# Substitutions in an antibody Fv against an iron-molybdenum cofactor biosynthesis protein

The binder covers a largely nonpolar surface of strand, loop and helix on its target, a bacterial dinitrogenase iron-molybdenum cofactor biosynthesis domain-containing protein. All structures and outcomes here are computed, and none has been confirmed by experiment.

Target sequence: MRKEKIAVPTNNPGGLAAERSDHFGHCDTYTVVDIVDGVIARTETANNNGHEEGGCLVPVRKLGELGVEAILVGGIGTRPLQGFAEQGIEVFFAPKALFPDAGSAVDGLLPSKFTVSV

Starting Fv: VH: QVQLQESGPGLVKPSETLSLTCAVSGYSISSEYLWGWIRQPPGKGLEWIGSIYGGEFIFYNPSLKSRVTISVDTSKNQFSLKLSSVTAADTAVYYCAGMSGGSRGLGNWGQGTLVTVSS VL: QSVLTQPPSVSAAPGQKVTISCSGSSSRYGFPYLSWYQQLPGTAPKKLIYDNNKRASGIPDRFSGSKSGTSATLGITGLQTGDEADYYCGTLEVGPRVVFGGGTKLEIK

The two are predicted to dock like this:
Amino acid sequence: MRKEKIAVPTNNPGGLAAERSDHFGHCDTYTVVDIVDGVIARTETANNNGHEEGGCLVPVRKLGELGVEAILVGGIGTRPLQGFAEQGIEVFFAPKALFPDAGSAVDGLLPSKFTVSV
Amino acid sequence: QVQLQESGPGLVKPSETLSLTCAVSGYSISSEYLWGWIRQPPGKGLEWIGSIYGGEFIFYNPSLKSRVTISVDTSKNQFSLKLSSVTAADTAVYYCAGMSGGSRGLGNWGQGTLVTVSS
Amino acid sequence: QSVLTQPPSVSAAPGQKVTISCSGSSSRYGFPYLSWYQQLPGTAPKKLIYDNNKRASGIPDRFSGSKSGTSATLGITGLQTGDEADYYCGTLEVGPRVVFGGGTKLEIK
Repeated sequence: MRKEKIAVPTNNPGGLAAERSDHFGHCDTYTVVDIVDGVIARTETANNNGHEEGGCLVPVRKLGELGVEAILVGGIGTRPLQGFAEQGIEVFFAPKALFPDAGSAVDGLLPSKFTVSV
Repeated sequence: QVQLQESGPGLVKPSETLSLTCAVSGYSISSEYLWGWIRQPPGKGLEWIGSIYGGEFIFYNPSLKSRVTISVDTSKNQFSLKLSSVTAADTAVYYCAGMSGGSRGLGNWGQGTLVTVSS
Repeated sequence: QSVLTQPPSVSAAPGQKVTISCSGSSSRYGFPYLSWYQQLPGTAPKKLIYDNNKRASGIPDRFSGSKSGTSATLGITGLQTGDEADYYCGTLEVGPRVVFGGGTKLEIK
């Protein structure tokens, strides 16, 4: 059984149909998706109380505390990228123009991340 | 209408660096497009080499990543491919291509340029 | 990364119908954002279908795409001799990266 927790920065109200945020750390919410054996098992939202100016590492710590293993971003700077690496969080680039909502971004990740041999 | 044109030497010696440029017209390379390099060995299929998004973010096929560099020159509206340490296996037609977020698939292709790796 | 498998060739007579399959090795997730390309001899590929089943601009409705699970199909009806070409499926994945199938040669006999 493979379990994975993936974060997607989203605009309010969050969820799989929510529009992606322009910024990984200045988003309204994180749509947090639990994957079990390559299937979306649960979706929840986590309010981003820390989208204050200058606080790009606060979201990195928060996502680490939530047990997030991967994040889908439309863009990210060097310092937060390094912070995610230190937390063991994989960063995947999903341009908003190509993957406009959280669901499309998750759908675009799963084949490359979860190849299942049977 | 978006147009792409490859240019560069058609003959490269083994162990040297293959170098190509794609000129983009009719649209800004810094736009929300994915601009890519694809190659096709004679009589064989298509292989994605790598791409650039929005004139800024660069991504490589993992199988080629150690030998590939893609770069952009926004002032000339061009992006380039360098492939180092070439062998005969790198002989192929090289295409540049682009896709927009409105239609996910490579909708704009250059005409292709044959690069032969030979002594 | 996905692996896309296509039959190496298919053949049909003018006026007939043909289907070309594309199968993924990732059995659980299918193919996000599948596209189909036509490559006429000596030319660059041309996009026929994007987002699984949407025709690109200028593509006649005798070309159609469908997807079910990890399998996708390009359908071509009313076959013409000018349809003789290589056909590729392709998918867009997060990375972003593009993956192509091995290609299918369509012979019109």

Numbering is sequential along each chain. Binder residues are marked VH or VL, and unmarked residues belong to the target. Each mutant is compared with the parent sequence, meaning the best design up to that point.

## 1. VL Tyr33Lys and VL Val94Thr

VL Tyr33Lys with VL Val94Thr is likely a setback. In the parent, VL Tyr33 in CDR-L1 rests on Phe99 and Ser104, while VL Val94 in CDR-L3 nestles among Phe92, Ala94, Phe99, Ala105, Gly108 and Leu109. More polar side chains may suit these surroundings poorly, but the mutant cannot be placed reliably, so its contacts are unknown.

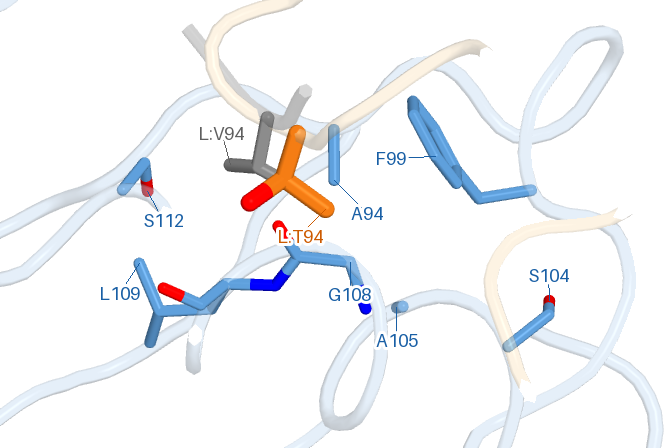
VL Val94Thr near Ala105, Gly108 and Leu109, with the old side chain gray, the new one orange and target residues blue. Each close-up shows one of several predicted models, with close polar atoms joined by dashes; some don't hold up in repeat predictions, and the text doesn't count them.

## 2. VL Val94Ser and VL Pro96Ile

For the binder in complex with the target, VL Val94Ser with VL Pro96Ile is predicted to reduce affinity. Serine hydrogen-bonds to the backbone of Ala105 and Leu109 but gives up valine's packing against Phe92, Ala94 and Phe99. Isoleucine keeps proline's contacts with Phe93 and Pro95 but loses Leu98. The new bonds apparently fail to repay the lost nonpolar contact.

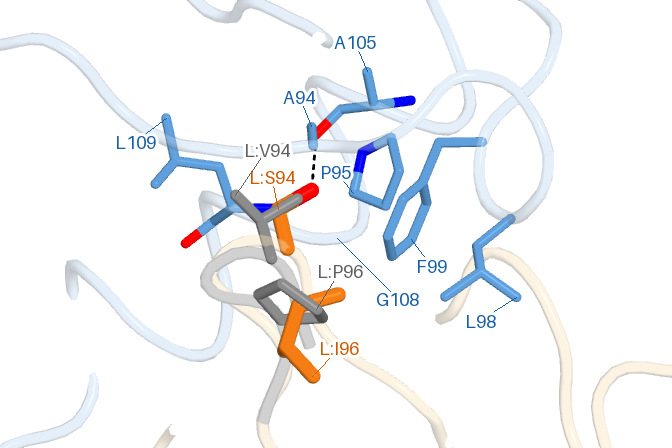
VL Val94Ser and VL Pro96Ile near Pro95, Leu98, Ala105 and Leu109.

## 3. VH Leu34Ser

As a variant of the parent sequence, VH Leu34Ser is expected to be a much weaker binder. The CDR-H1 leucine lies against Leu98, and a small polar serine probably cannot replace that hydrophobic contact. The mutant yields no dependable model of the complex.

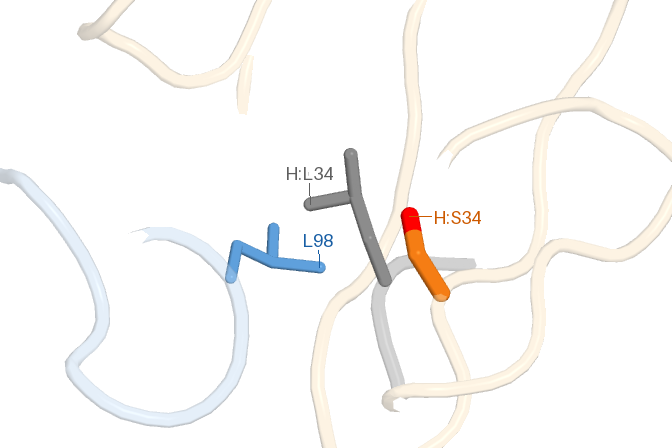
VH Leu34Ser beside Leu98.

## 4. VH Tyr53Phe

VH Tyr53Phe is likely an improvement and is carried forward. Either ring at this CDR-H2 position touches Phe93, Pro95 and Leu98, so removing the hydroxyl may lower the cost of burial among nonpolar groups. Elsewhere, VL Ser2 gains Pro111, while VH Phe59 leaves Phe93 and VL Tyr33 leaves Phe99.

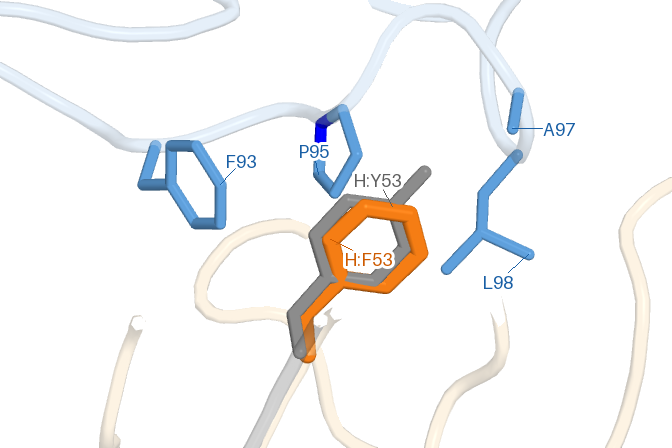
VH Tyr53Phe near Phe93, Pro95, Ala97 and Leu98.

## 5. VL Tyr29Met and VL Arg97Thr

In the complex, VL Tyr29Met with VL Arg97Thr is modelled as roughly affinity-neutral, and the parent stands. The CDR-L1 tyrosine only grazes Gly38, and the CDR-L3 arginine hydrogen-bonds to Ser112. Neither replacement holds a lasting contact, but a new salt bridge from VL Arg28 to Asp107 may compensate.

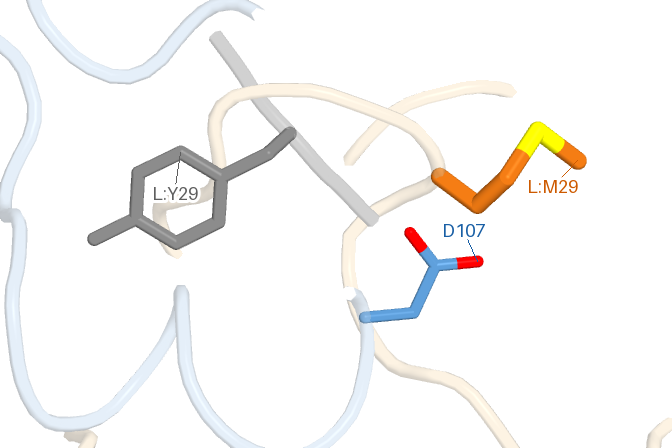
VL Tyr29Met with Asp107, the old binder superimposed on the new pose.

## 6. VL Glu93Lys and VL Gly95Gln

Relative to the parent sequence, the mutant carrying VL Glu93Lys and VL Gly95Gln is a stronger predicted binder, and both CDR-L3 substitutions are kept. Glutamate touches Pro111 and hydrogen-bonds to Ser112, whereas lysine bonds to the backbone of Gly108 and Leu110. Glutamine preserves glycine's backbone pairing with Phe93, adds another bond to that backbone and leans on Phe92. VH Phe59 also regains Phe93. Carbonyls exposed at the helix end plausibly suit lysine, although the two substitutions' effects cannot be separated.

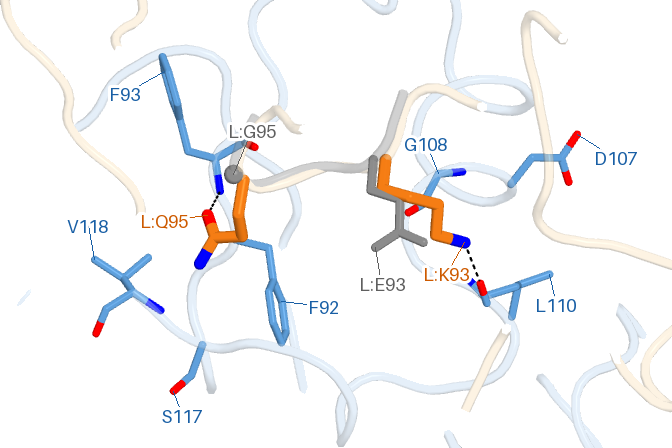
VL Glu93Lys and VL Gly95Gln near Phe92, Phe93, Gly108 and Leu110.

## 7. VH Leu34Phe and VL Pro96Glu

VH Leu34Phe with VL Pro96Glu is likely a large setback. Phenylalanine loses leucine's contact with Leu98, and VH Arg104 loses its bond to that residue's backbone. Glutamate gives up proline's contact with Phe93 and sets a charge against Pro95 and Leu98. Poorly fitting bulk, a partly buried charge or both could be responsible.

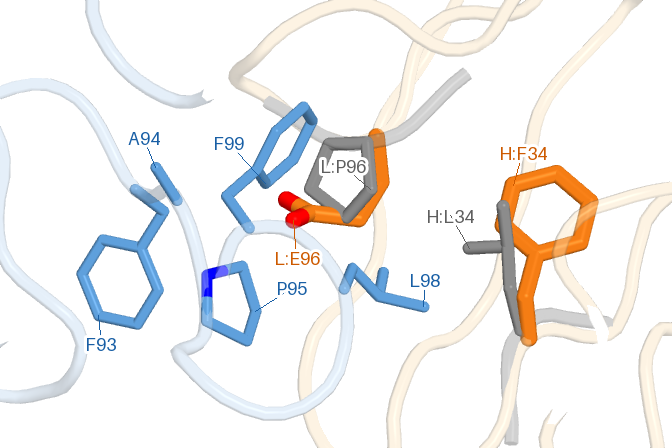
VL Pro96Glu and VH Leu34Phe near Phe93, Pro95 and Leu98.

## 8. VL Tyr33Leu and VL Pro96Leu

For the bound Fv, VL Tyr33Leu with VL Pro96Leu is computed to enhance affinity, and both enter the parent sequence. VL Leu33 trades tyrosine's hydrogen bond with Ser104 for packing against Phe99 and Asp107. VL Leu96 keeps Phe93 and Pro95 but releases Leu98. Nearby, VL Pro32 loses its helix contacts, while VL Ser27 bonds to Asp107 and VL Tyr29 to the Ile40 backbone. The gain may reflect this resettling of CDR-L1 as well as the leucines' own packing.

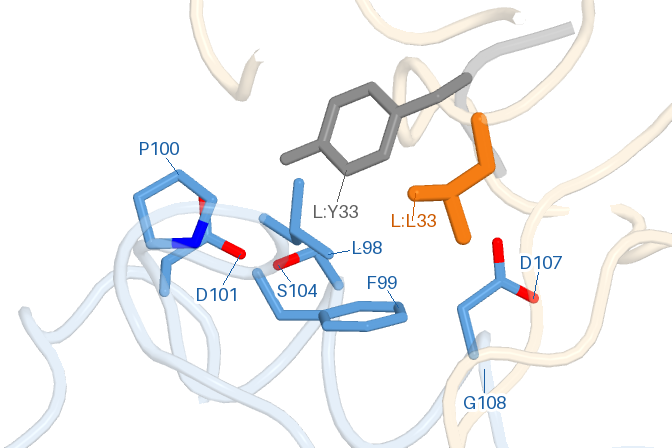
VL Tyr33Leu near Phe99, Ser104 and Asp107.

## 9. VH Phe57Met

As a variant of the parent sequence, VH Phe57Met is predicted to bind about equally well and is not adopted. Both side chains reach Phe93 from CDR-H2, suggesting that this nonpolar contact does not require a ring.

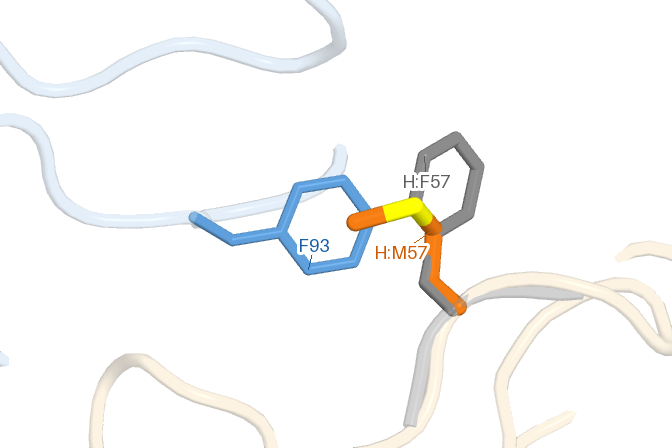
VH Phe57Met beside Phe93.

## 10. VH Met99Ile and VH Gly101Trp

VH Met99Ile with VH Gly101Trp is likely a major setback. In CDR-H3, the methionine brushes Leu98, and the glycine brushes Ala97 and Leu98. Neither replacement engages the target consistently, and VL Tyr29 shifts from Ile40 and Leu110 to Leu16. Added branching or bulk may alter how the whole Fv sits.

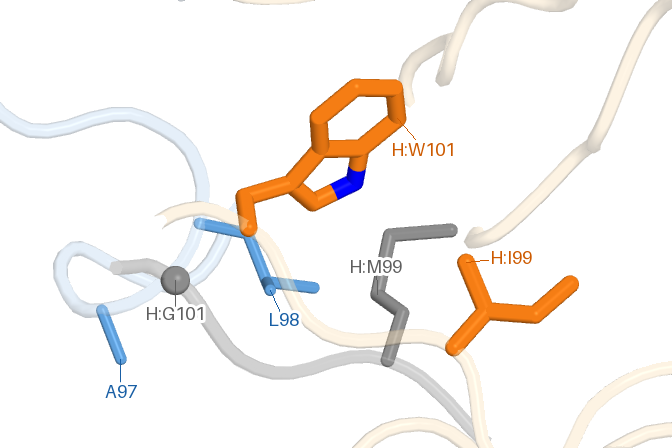
VH Gly101Trp and VH Met99Ile with Ala97 and Leu98.

## 11. VL Leu33Asn and VL Leu96Tyr

In the complex, VL Leu33Asn with VL Leu96Tyr is expected to reduce affinity sharply. Asparagine hydrogen-bonds to Asp107 but forfeits leucine's packing against Phe99. Tyrosine still meets Phe93 and Pro95, yet VH Phe53 and VH Phe57 lose Phe93, and VH Arg104 loses its bond to Leu98. The larger ring may crowd VH away, though either substitution could contribute.

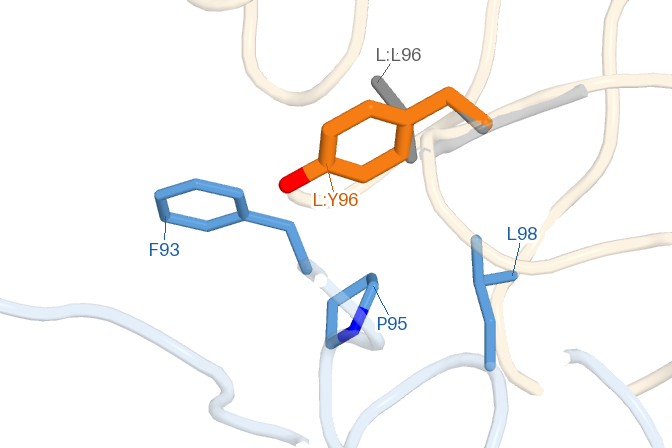
VL Leu96Tyr near Phe93, Pro95 and Leu98.

## 12. VH Gly101Ala and VL Tyr29Phe

Compared with the parent sequence, VH Gly101Ala with VL Tyr29Phe gives a weaker predicted binder. Alanine settles against Ala97, which glycine only skims. Phenylalanine loses tyrosine's bond to the Ile40 backbone and its packing against Ile40 and Leu110. The missing hydroxyl is a plausible cause, but it is not tested alone.

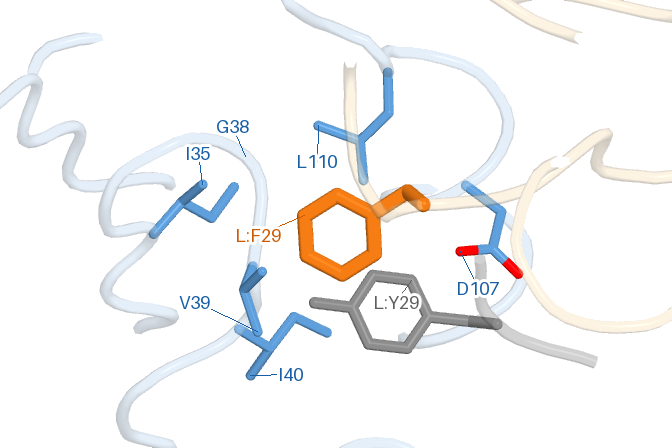
VL Tyr29Phe with Ile40 and Leu110, the old binder superimposed on the new pose.

## 13. VH Phe59Leu

VH Phe59Leu is likely a severe setback. The CDR-H2 phenylalanine lies against Phe93, which leucine scarcely reaches. VL Tyr29 also loses Leu110, while VL Val94 gains Ala94. The ring's reach and broad face seem important here, although these modest contact changes do not fully explain so large an effect.

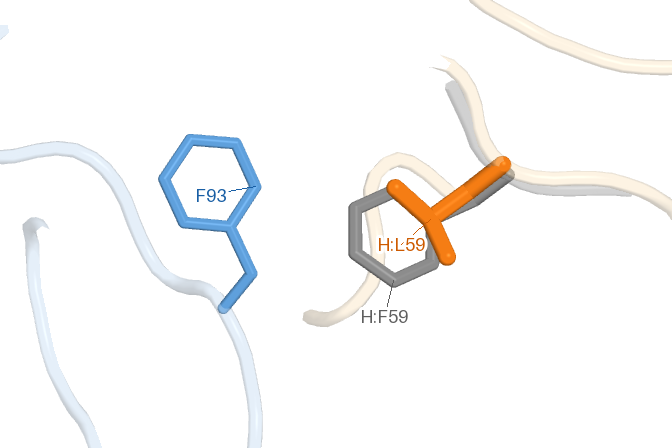
VH Phe59Leu beside Phe93.

## 14. VL Val94Phe and VL Arg97Lys

For the binder in complex with the target, VL Val94Phe with VL Arg97Lys is predicted to reduce affinity greatly. Valine fits among Phe92, Gly108 and Leu109, whereas arginine makes only glancing contact with Val116 and Val118. Phenylalanine may overfill valine's site, but the mutant's placement is too uncertain to confirm this.

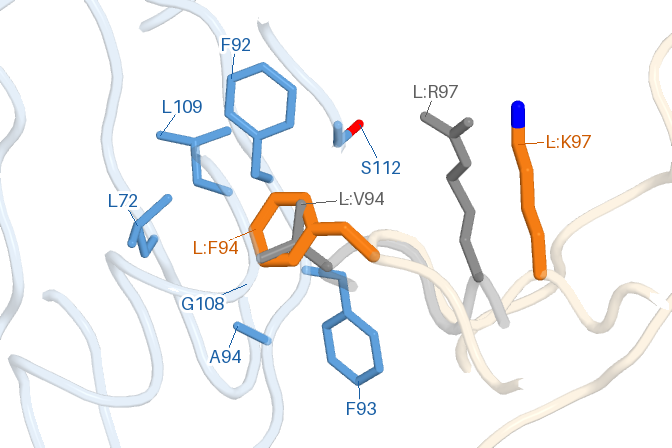
VL Val94Phe and VL Arg97Lys with Phe92, Gly108, Leu109 and Ser112.

## The resulting design

Mutant 8 is the best overall and is predicted to bind far better than the starting Fv. It carries VH Tyr53Phe and the VL substitutions Tyr33Leu, Glu93Lys, Gly95Gln and Pro96Leu.

Final Fv: VH: QVQLQESGPGLVKPSETLSLTCAVSGYSISSEYLWGWIRQPPGKGLEWIGSIFGGEFIFYNPSLKSRVTISVDTSKNQFSLKLSSVTAADTAVYYCAGMSGGSRGLGNWGQGTLVTVSS VL: QSVLTQPPSVSAAPGQKVTISCSGSSSRYGFPLLSWYQQLPGTAPKKLIYDNNKRASGIPDRFSGSKSGTSATLGITGLQTGDEADYYCGTLKVQLRVVFGGGTKLEIK

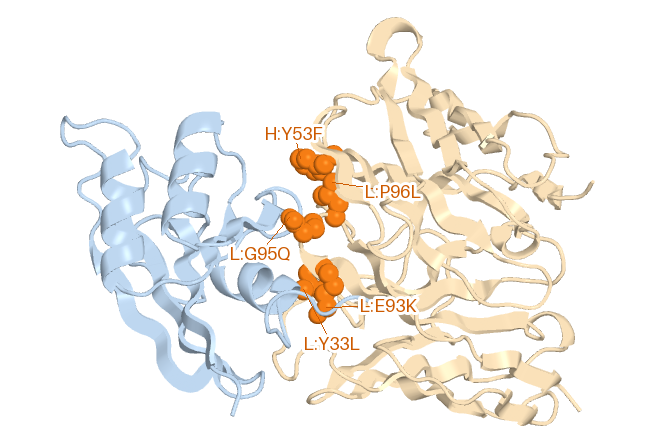
The final complex, with the target pale blue, the binder pale orange and side chains that differ from the start as orange spheres.

The predictions favor nonpolar cover over Phe93, Pro95, Leu98 and Phe99: phenylalanine at VH 53 and VH 59, leucine at VH 34, and phenylalanine or methionine at VH 57. Paired substitutions give less direct support to leucine at VL 33 and VL 96 and compact valine at VL 94. Around this core, the favored design hydrogen-bonds to the target backbone through VL Tyr29, VL Lys93, VL Gln95 and VH Arg104.

The predictions disfavor serine at VH 34 and losing the ring at VH 59. More tentatively, they argue against swapping in polar or charged side chains at VL 33, VL 94 and VL 96, placing large aromatics at VH 34, VH 101, VL 94 or VL 96, and removing the hydroxyl of VL Tyr29.